# Antibody variants against a DUF1330 domain-containing protein

The target is a DUF1330 domain-containing protein from Actinomycetota.

Target sequence: MTGLNVESDPLAKLVTRAGDGAIIVVNLVRLQPGKEEAHQSYLDAVGPILARHGGLPSYAGESLGTLIGEEHWDRVAITHYPSTQALHNFVTDPEFVALAPLRHDALEAGVVHVFRAP

Starting antibody Fv, with each chain numbered sequentially: VH: QVELVQSGAEVKKPGESLKISCKGSGYNFADSTVGWVRQAPGKGLEWMGIILPDADLPRYSPSFQGQVTISADKSISTAYLQWSSLKASDTAMYYCARRAPEYGWTALDYWGQGTLVTVSS VL: DIALTQPASVSGSPGQSITISCTGTSSEPGLYITFSWYQQHPGKAPKLMIYEDSNRRSGVSNRFSGSKSGNTASLTISGLQAEDEADYYCSSYDWSQSSWVFGGGTKLTVL

Structure prediction before any mutation:
Amino acid sequence: MTGLNVESDPLAKLVTRAGDGAIIVVNLVRLQPGKEEAHQSYLDAVGPILARHGGLPSYAGESLGTLIGEEHWDRVAITHYPSTQALHNFVTDPEFVALAPLRHDALEAGVVHVFRAP
Amino acid sequence: QVELVQSGAEVKKPGESLKISCKGSGYNFADSTVGWVRQAPGKGLEWMGIILPDADLPRYSPSFQGQVTISADKSISTAYLQWSSLKASDTAMYYCARRAPEYGWTALDYWGQGTLVTVSS
Amino acid sequence: DIALTQPASVSGSPGQSITISCTGTSSEPGLYITFSWYQQHPGKAPKLMIYEDSNRRSGVSNRFSGSKSGNTASLTISGLQAEDEADYYCSSYDWSQSSWVFGGGTKLTVL
Repeated sequence: MTGLNVESDPLAKLVTRAGDGAIIVVNLVRLQPGKEEAHQSYLDAVGPILARHGGLPSYAGESLGTLIGEEHWDRVAITHYPSTQALHNFVTDPEFVALAPLRHDALEAGVVHVFRAP
Repeated sequence: QVELVQSGAEVKKPGESLKISCKGSGYNFADSTVGWVRQAPGKGLEWMGIILPDADLPRYSPSFQGQVTISADKSISTAYLQWSSLKASDTAMYYCARRAPEYGWTALDYWGQGTLVTVSS
Repeated sequence: DIALTQPASVSGSPGQSITISCTGTSSEPGLYITFSWYQQHPGKAPKLMIYEDSNRRSGVSNRFSGSKSGNTASLTISGLQAEDEADYYCSSYDWSQSSWVFGGGTKLTVL
């Protein structure tokens, strides 16, 4: 039996944990000042790529504010994927990867959380 | 005040080229998405495509991909719609419109006055 | 893909309320559909009236209201006036195509 290595790639760990199940991906972002349109244009470019990998954008919206806690986020996007394989195929798509500069230009910060879909 | 002013009406023959313009003022043109909408005589509205001028990133409706070119010159706050070879079926009113940041990004809030393009022999 | 279906025409008398419907269908189950409404008088550019299903654009008369039930949006015009005679378009943004979709339009006649 070959030794086990600790994976440093969060995506590879998610694939292992989720198995074949559907997932929900929650993307929270904080924008650089004045970058709302640039971020929206990034989302427009991403939508068709995500869709051809089976992703389904189920909600996107702007924050009304923080009720509890000290973190502040400006926008949320919630996307359903049929599997972690679909998510993997999307995030490794060369067209998606090429959009990274547009994303980085618009964001101050971001987190992506992955959940099991019901 | 946000305003979109389009170039004047055009009368053309089939096979001729055409470039019509839409000049934006009263807002940050380079950072705002501009779309083009066609309305054939007596018909409804059809979305043709959009551009973000700062990124020089046009997107087209599948129905219009390869049929027109959308471009922008951010130094003069102007978007363009261009045909290399007009057809009679291109006869229509053409509107430019701005994406509405204040209205959830899913609406077109300011529209140009329209440019009537007539293509006939 | 999102498709939007409107009746071709509606009519009403001055002072009445009328409702224009717009039904959205999607090839993708669960796709989020929000609706906007535009008014277009003859020879004029469309004017945004309602956004995000029910929100009136600033400066639009409160006689205009929008609502949604399931995937059917409704534009209601109360206290109908002659100036309300126009074409009305519903619209939605298809996130999976990153594109705007318009309904076929509804001609409102005030009799």

All structures and effects described here are computed predictions, and none has been tested by experiment.

## Light Glu28 to Asn

Changing light Glu28 to Asn leaves predicted affinity about the same. In CDR-L1, either side chain rests against target Leu56, so the lost charge seems to matter little. Heavy Arg59 gains a hydrogen bond to the backbone of target Asp44, without evident benefit. The starting design stays.

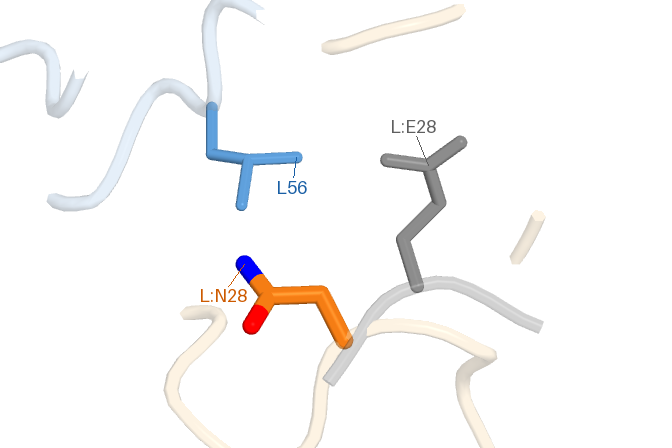
Light Glu28 to Asn beside target Leu56, with the old side chain gray, the new one orange and the target blue. The close-ups each come from a single predicted structure, whose polar contacts are dashed; the text counts only contacts that most of the models share.

## Light Glu28 to Asn and Trp95 to Pro

When light Glu28 to Asn is paired with light Trp95 to Pro, predicted affinity rises sharply. In CDR-L3, Trp95 contacts target Pro57 and Ala60, whereas proline keeps only Pro57. In CDR-L1, Asn28 now hydrogen bonds to the backbone of target Pro57, and light Tyr32 forms a backbone-to-backbone hydrogen bond with target Ser58.

Since Asn28 alone changes little, proline makes the difference, perhaps in cooperation with it. Its small, rigid ring may let the light chain settle against this target strand. Both mutations are carried forward.

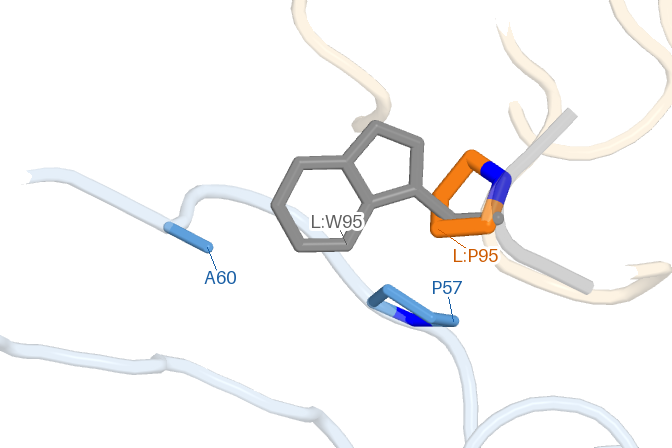
Light Trp95 to Pro, with target Pro57 and Ala60.

## Light Asn28 to Gln and Leu31 to Ile

With light Asn28 to Gln and light Leu31 to Ile, predicted affinity is lower than for the best design so far. Both new side chains touch target Leu56, but the hydrogen bonds from light residues 28 and 32 to the target backbone disappear. Glutamine may be too long to place its amide as asparagine does, although the isoleucine could share the blame. Neither is kept.

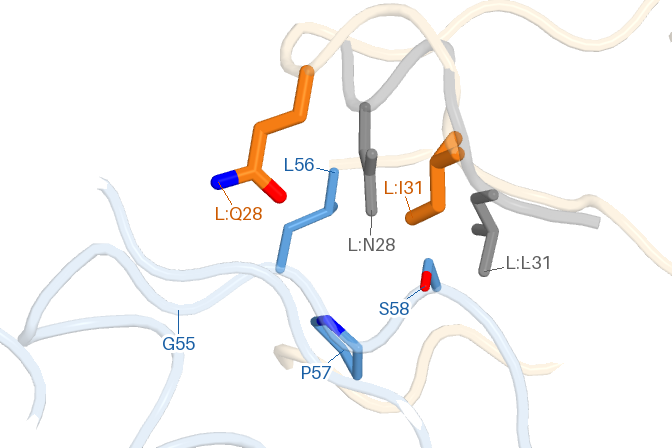
Light Asn28 to Gln and Leu31 to Ile, with target Leu56, Pro57 and Ser58.

## Heavy Arg99 to Asn

Replacing heavy Arg99 with Asn makes predicted affinity fall steeply. This CDR-H3 arginine lies against Gln40 and forms a salt bridge with Asp44, both in a target helix. The variant cannot be placed reliably on the target, so its contacts are unknown, but asparagine lacks the charge and probably the reach for this role. Arg99 stays.

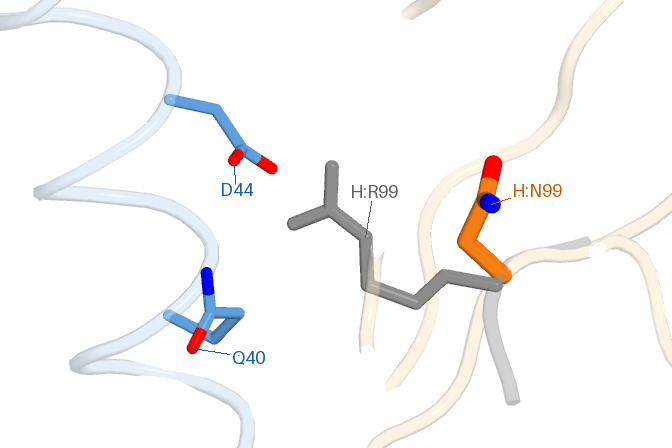
Heavy Arg99 to Asn, overlaid on the earlier design's pose, with target Gln40 and Asp44.

## Heavy Asp54 to Ile and Ala100 to Ser

The variant with heavy Asp54 to Ile and heavy Ala100 to Ser comes out far ahead in the prediction. In CDR-H2, Asp54 only grazes target Leu102, while isoleucine nestles against target Ser41, Tyr42 and Leu102. Nearby, heavy Leu52 trades target Ser41 for Asp44 and Ala45, and heavy Pro53 picks up Ser41.

A nonpolar side chain plausibly suits this partly hydrophobic patch better than a carboxylate, which is costly to strip of water. Heavy residue 100, in CDR-H3, has no persistent target contact in either form, so Ile54 is the likelier cause, though it is not tested alone. Both mutations join the best design so far.

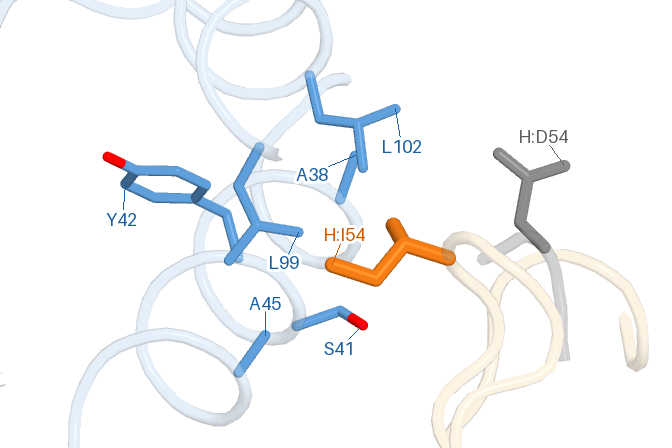
Heavy Asp54 to Ile, with target residues including Ser41, Tyr42 and Leu102.

## Light Ser96 to Arg and Ser98 to Asn

Light Ser96 to Arg together with light Ser98 to Asn gives a much lower predicted affinity. In CDR-L3, Ser96 only skims the target, while arginine reaches target Ala51. Asn98 stays against target Asp44 and Pro48 but lacks serine's hydrogen bond to the Asp44 backbone.

The antibody also shifts, and CDR-H2 loses contacts with target Ser41 and Asp44. The larger side chains may crowd the helix, though their effects cannot be separated. Both serines stay.

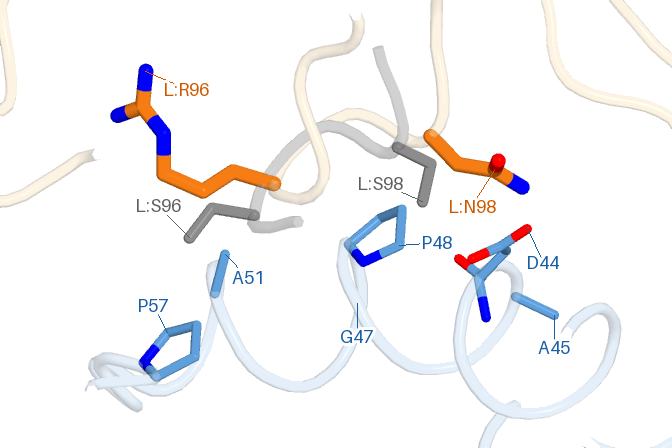
Light Ser96 to Arg and Ser98 to Asn, with target residues including Asp44, Pro48 and Ala51.

## Heavy Arg99 to Ile

Mutating heavy Arg99 to Ile puts the variant far behind in the prediction. As with asparagine, no dependable binding arrangement emerges. Polar and hydrophobic replacements both fare badly, which suggests a need for the long, positive side chain that pairs with target Asp44. The mutation is dropped.

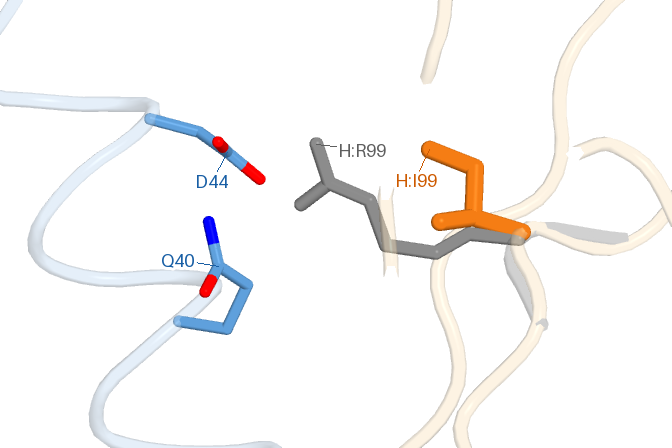
Heavy Arg99 to Ile, overlaid on the earlier design's pose, with target Gln40 and Asp44.

## Heavy Trp105 to Phe and light Leu31 to Phe

With heavy Trp105 to Phe and light Leu31 to Phe, predicted affinity falls. In CDR-H3, Phe105 still covers target Glu36, Glu37 and Gln40, but it has no ring NH to replace tryptophan's hydrogen bond to target Glu62. Light Phe31 meets target Ser58 more fully than leucine does. The lost bond is a plausible cause, although either mutation could contribute, and neither is kept.

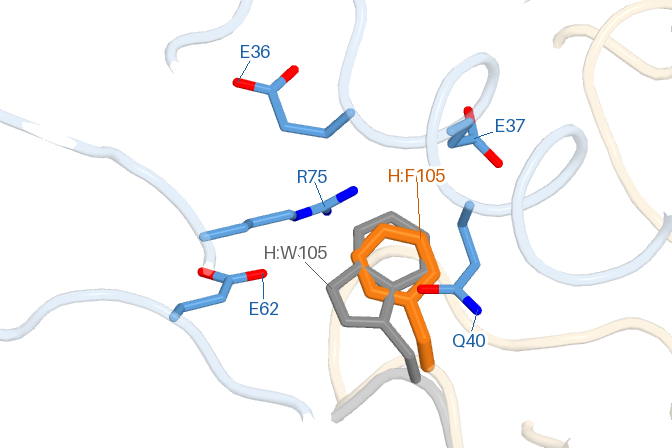
Heavy Trp105 to Phe, with target Glu36, Glu37, Gln40, Glu62 and Arg75.

## Light Pro95 to Gln

When light Pro95 becomes Gln, predicted affinity is far lower. Proline sits against target Pro57, whereas glutamine only brushes it and the surrounding surface. Light Ser98 loses its packing against target Asp44, while light Leu31 gains contact with target Ser58. A flexible side chain may fail to hold the loop shape that proline supports. Pro95 remains.

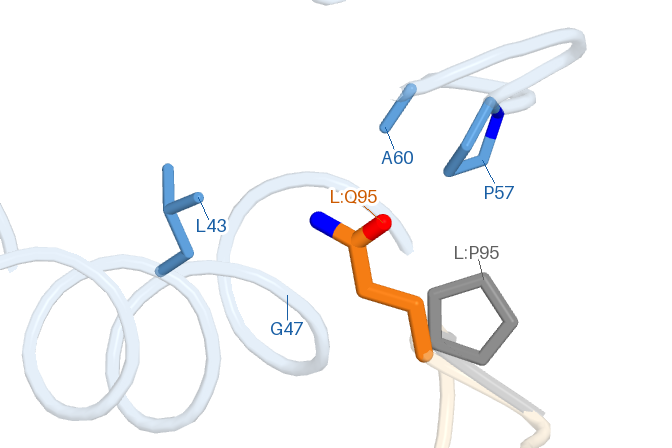
Light Pro95 to Gln, with target Leu43, Gly47, Pro57 and Ala60.

## Heavy Leu57 to Gly and Trp105 to Tyr

The combination of heavy Leu57 to Gly and heavy Trp105 to Tyr comes out behind in the prediction. Glycine gives up leucine's CDR-H2 contact with target Ala45. Tyrosine covers target Glu36, Glu37 and Gln40 but, despite its hydroxyl, makes no hydrogen bond to Glu62.

Heavy Leu52 and Pro53 also lose contacts with the helix, and heavy Arg59 loses its salt bridge to target Glu95. With losses at both sites, the cost cannot be assigned to either mutation. Both are discarded.

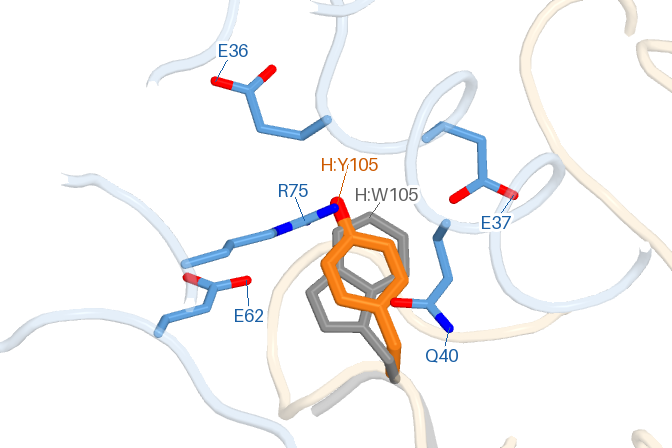
Heavy Trp105 to Tyr, with target Glu36, Glu37, Gln40, Glu62 and Arg75.

## Heavy Leu52 to Ile

On changing heavy Leu52 to Ile, predicted affinity rises. Isoleucine keeps leucine's contacts with target Asp44 and Ala45 and adds Ser41, which heavy Pro53 gives up. In CDR-H1, heavy Asp31 now touches target Glu37 and Ala38 and uses its backbone to hydrogen bond to Ser41.

The two side chains are the same size, so the gain probably comes from shape: branching nearer the backbone may seat the heavy chain more snugly on the helix. This variant becomes the best design so far.

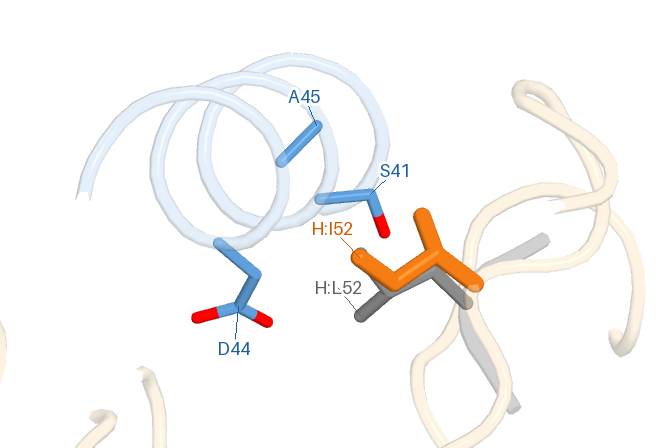
Heavy Leu52 to Ile, with target Ser41, Asp44 and Ala45.

## Heavy Ile50 to Leu

Heavy Ile50 to Leu comes out about level in the prediction. The CDR-H2 isoleucine touches target Asp44, while leucine makes no lasting target contact. This meeting of a nonpolar residue with a charged one apparently contributes little. Ile50 is retained.

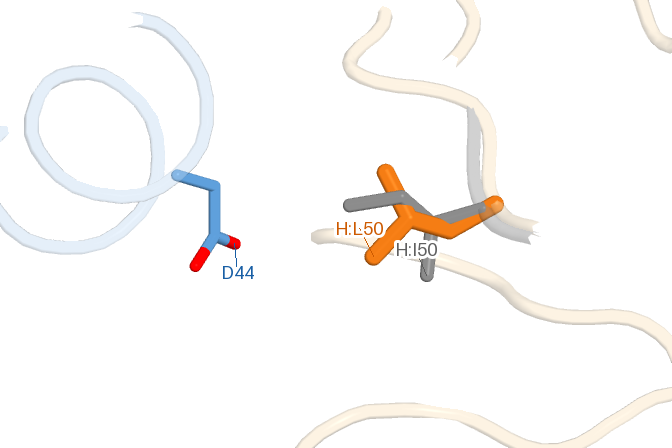
Heavy Ile50 to Leu, with target Asp44.

## Light Pro95 to Phe and Ser98 to Asn

With light Pro95 to Phe and light Ser98 to Asn, predicted affinity falls a long way. Phe95 still meets target Pro57, and this time Asn98 preserves serine's contacts, including the hydrogen bond to the target Asp44 backbone. Heavy Trp105 loses its packing against target Glu62, but the contacts hardly explain so large a fall. Losing proline's rigidity would fit the other results at position 95, though Asn98 may also contribute. Neither mutation is kept.

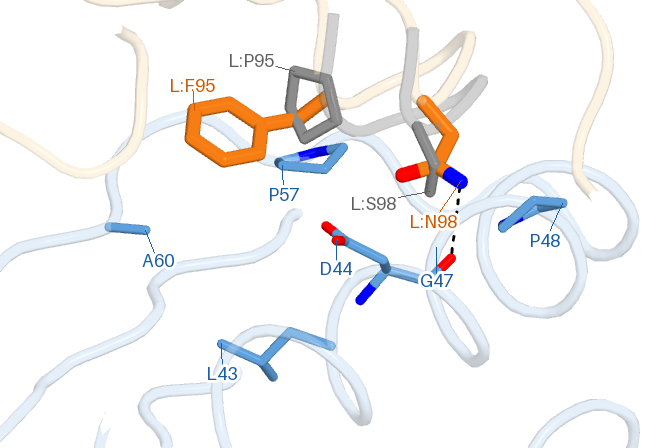
Light Pro95 to Phe and Ser98 to Asn, with target residues including Asp44, Pro48 and Pro57.

## Heavy Arg99 to Asn and light Asn28 to Trp

Pairing heavy Arg99 to Asn with light Asn28 to Trp leaves the variant far behind in the prediction. It replaces the side chains that bond to target Asp44 and the backbone of target Pro57, and the modelled complex is too uncertain to reveal new contacts. Asn99 is very damaging on its own in an earlier variant, so little can be concluded about Trp28. Both are dropped.

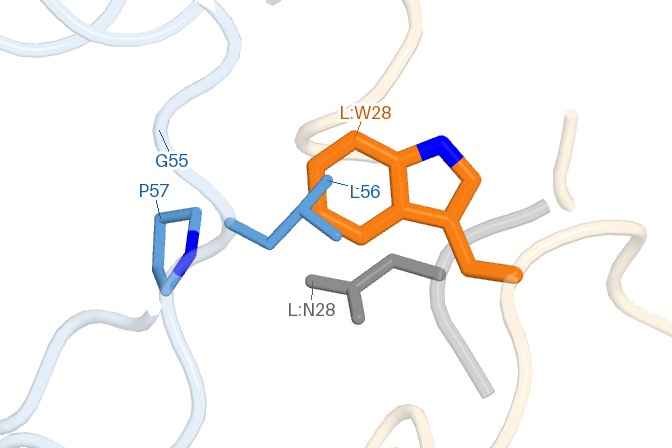
Light Asn28 to Trp, overlaid on the earlier design's pose, with target Gly55, Leu56 and Pro57.

## Light Tyr93 to Arg

For light Tyr93 to Arg, predicted affinity is lower. The CDR-L3 tyrosine hydrogen bonds to target Asp44, and arginine makes a salt bridge there instead. Heavy Arg99 gains polar contacts with target Glu37 and Ser41. However, heavy Ser32 loses its hydrogen bond to Glu37, and heavy Ile50 and Trp105 lose packing against target Asp44 and Glu62, respectively.

A second positive charge near heavy Arg99 may disturb a site that is already well served, so a new salt bridge need not be a net gain. Tyr93 stays.

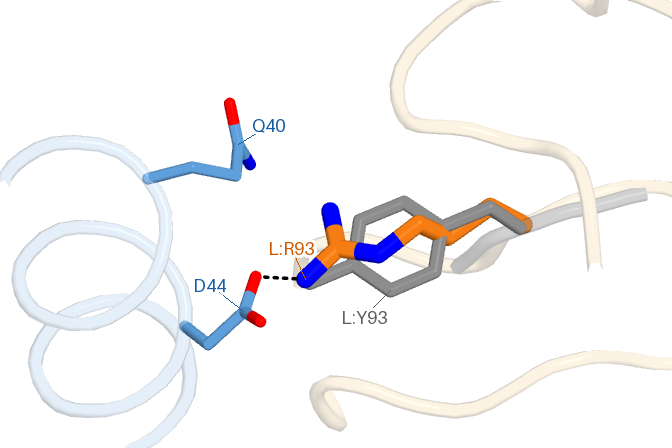
Light Tyr93 to Arg, with target Gln40 and Asp44.

## Light Ser98 to Tyr

Exchanging light Ser98 for Tyr makes predicted affinity fall sharply. Tyrosine still lies against target Asp44 and Pro48, but the hydrogen bond to the Asp44 backbone is gone. Together with the less clear-cut asparagine variants, this suggests that the position suits a small side chain that can bring a hydroxyl close to the helix. Serine is retained.

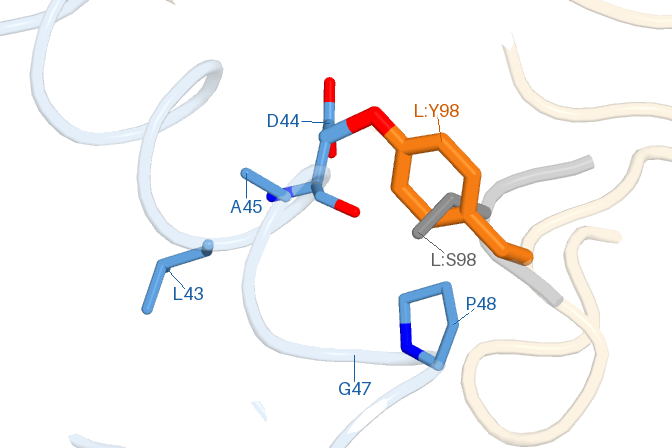
Light Ser98 to Tyr, with target residues including Asp44, Gly47 and Pro48.

## Heavy Thr33 to Asn and Arg59 to Met

The variant carrying heavy Thr33 to Asn and heavy Arg59 to Met comes out behind in the prediction. In CDR-H1, Asn33 preserves threonine's hydrogen bonds to target Ser41 and Asp44. In CDR-H2, Met59 touches target Asp44 and Pro48 but lacks arginine's salt bridge to Glu95 and hydrogen bond to the Ala45 backbone. Heavy Ile50 also loses contact with target Asp44. The missing arginine is the likelier cause, though it is not isolated. Neither mutation is kept.

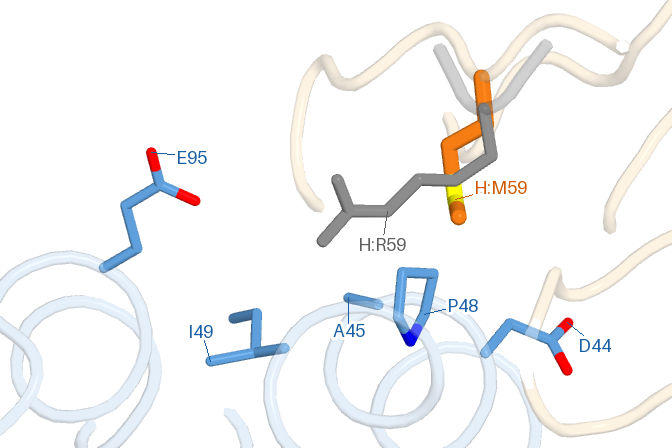
Heavy Arg59 to Met, with target residues including Ala45, Pro48 and Glu95.

## The final design and what the target favors

The best design overall carries heavy Leu52 to Ile, Asp54 to Ile and Ala100 to Ser, with light Glu28 to Asn and Trp95 to Pro. Its predicted affinity is far higher than that of the starting antibody, and its interface is modelled with confidence.

Final sequence: VH: QVELVQSGAEVKKPGESLKISCKGSGYNFADSTVGWVRQAPGKGLEWMGIIIPIADLPRYSPSFQGQVTISADKSISTAYLQWSSLKASDTAMYYCARRSPEYGWTALDYWGQGTLVTVSS VL: DIALTQPASVSGSPGQSITISCTGTSSNPGLYITFSWYQQHPGKAPKLMIYEDSNRRSGVSNRFSGSKSGNTASLTISGLQAEDEADYYCSSYDPSQSSWVFGGGTKLTVL

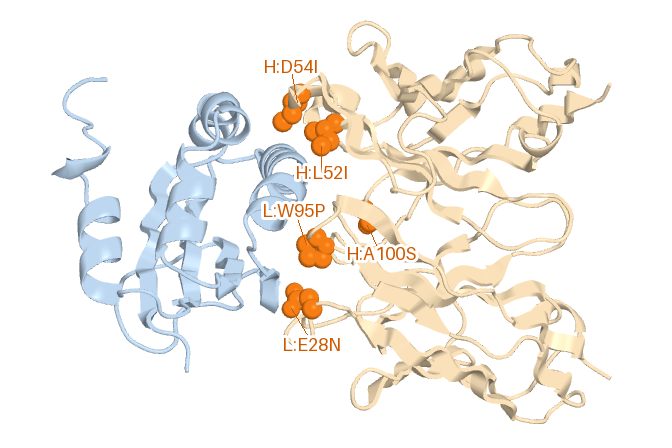
The final complex, with the target pale blue, the antibody pale orange and side chains that differ from the start as orange spheres.

The predictions favor an interface centered on target Asp44 and its helix. Heavy Arg99 supplies a long, positive partner, light Tyr93 a neutral hydrogen bond, and light Ser98 a small hydroxyl side chain that reaches the backbone. Along the same helix, branched hydrophobic residues are favored: isoleucine at heavy 52 and probably at heavy 54. Paired mutations suggest keeping heavy Trp105 and Arg59, which combine packing with bonds to target Glu62 and Glu95, respectively.

On the target strand from Leu56 to Tyr59, the predictions favor a compact proline at light 95, with light Asn28 and Tyr32 hydrogen bonding to the backbone. They disfavor uncharged replacements for heavy Arg99, an extra arginine at light 93, and larger side chains at light 95 or 98.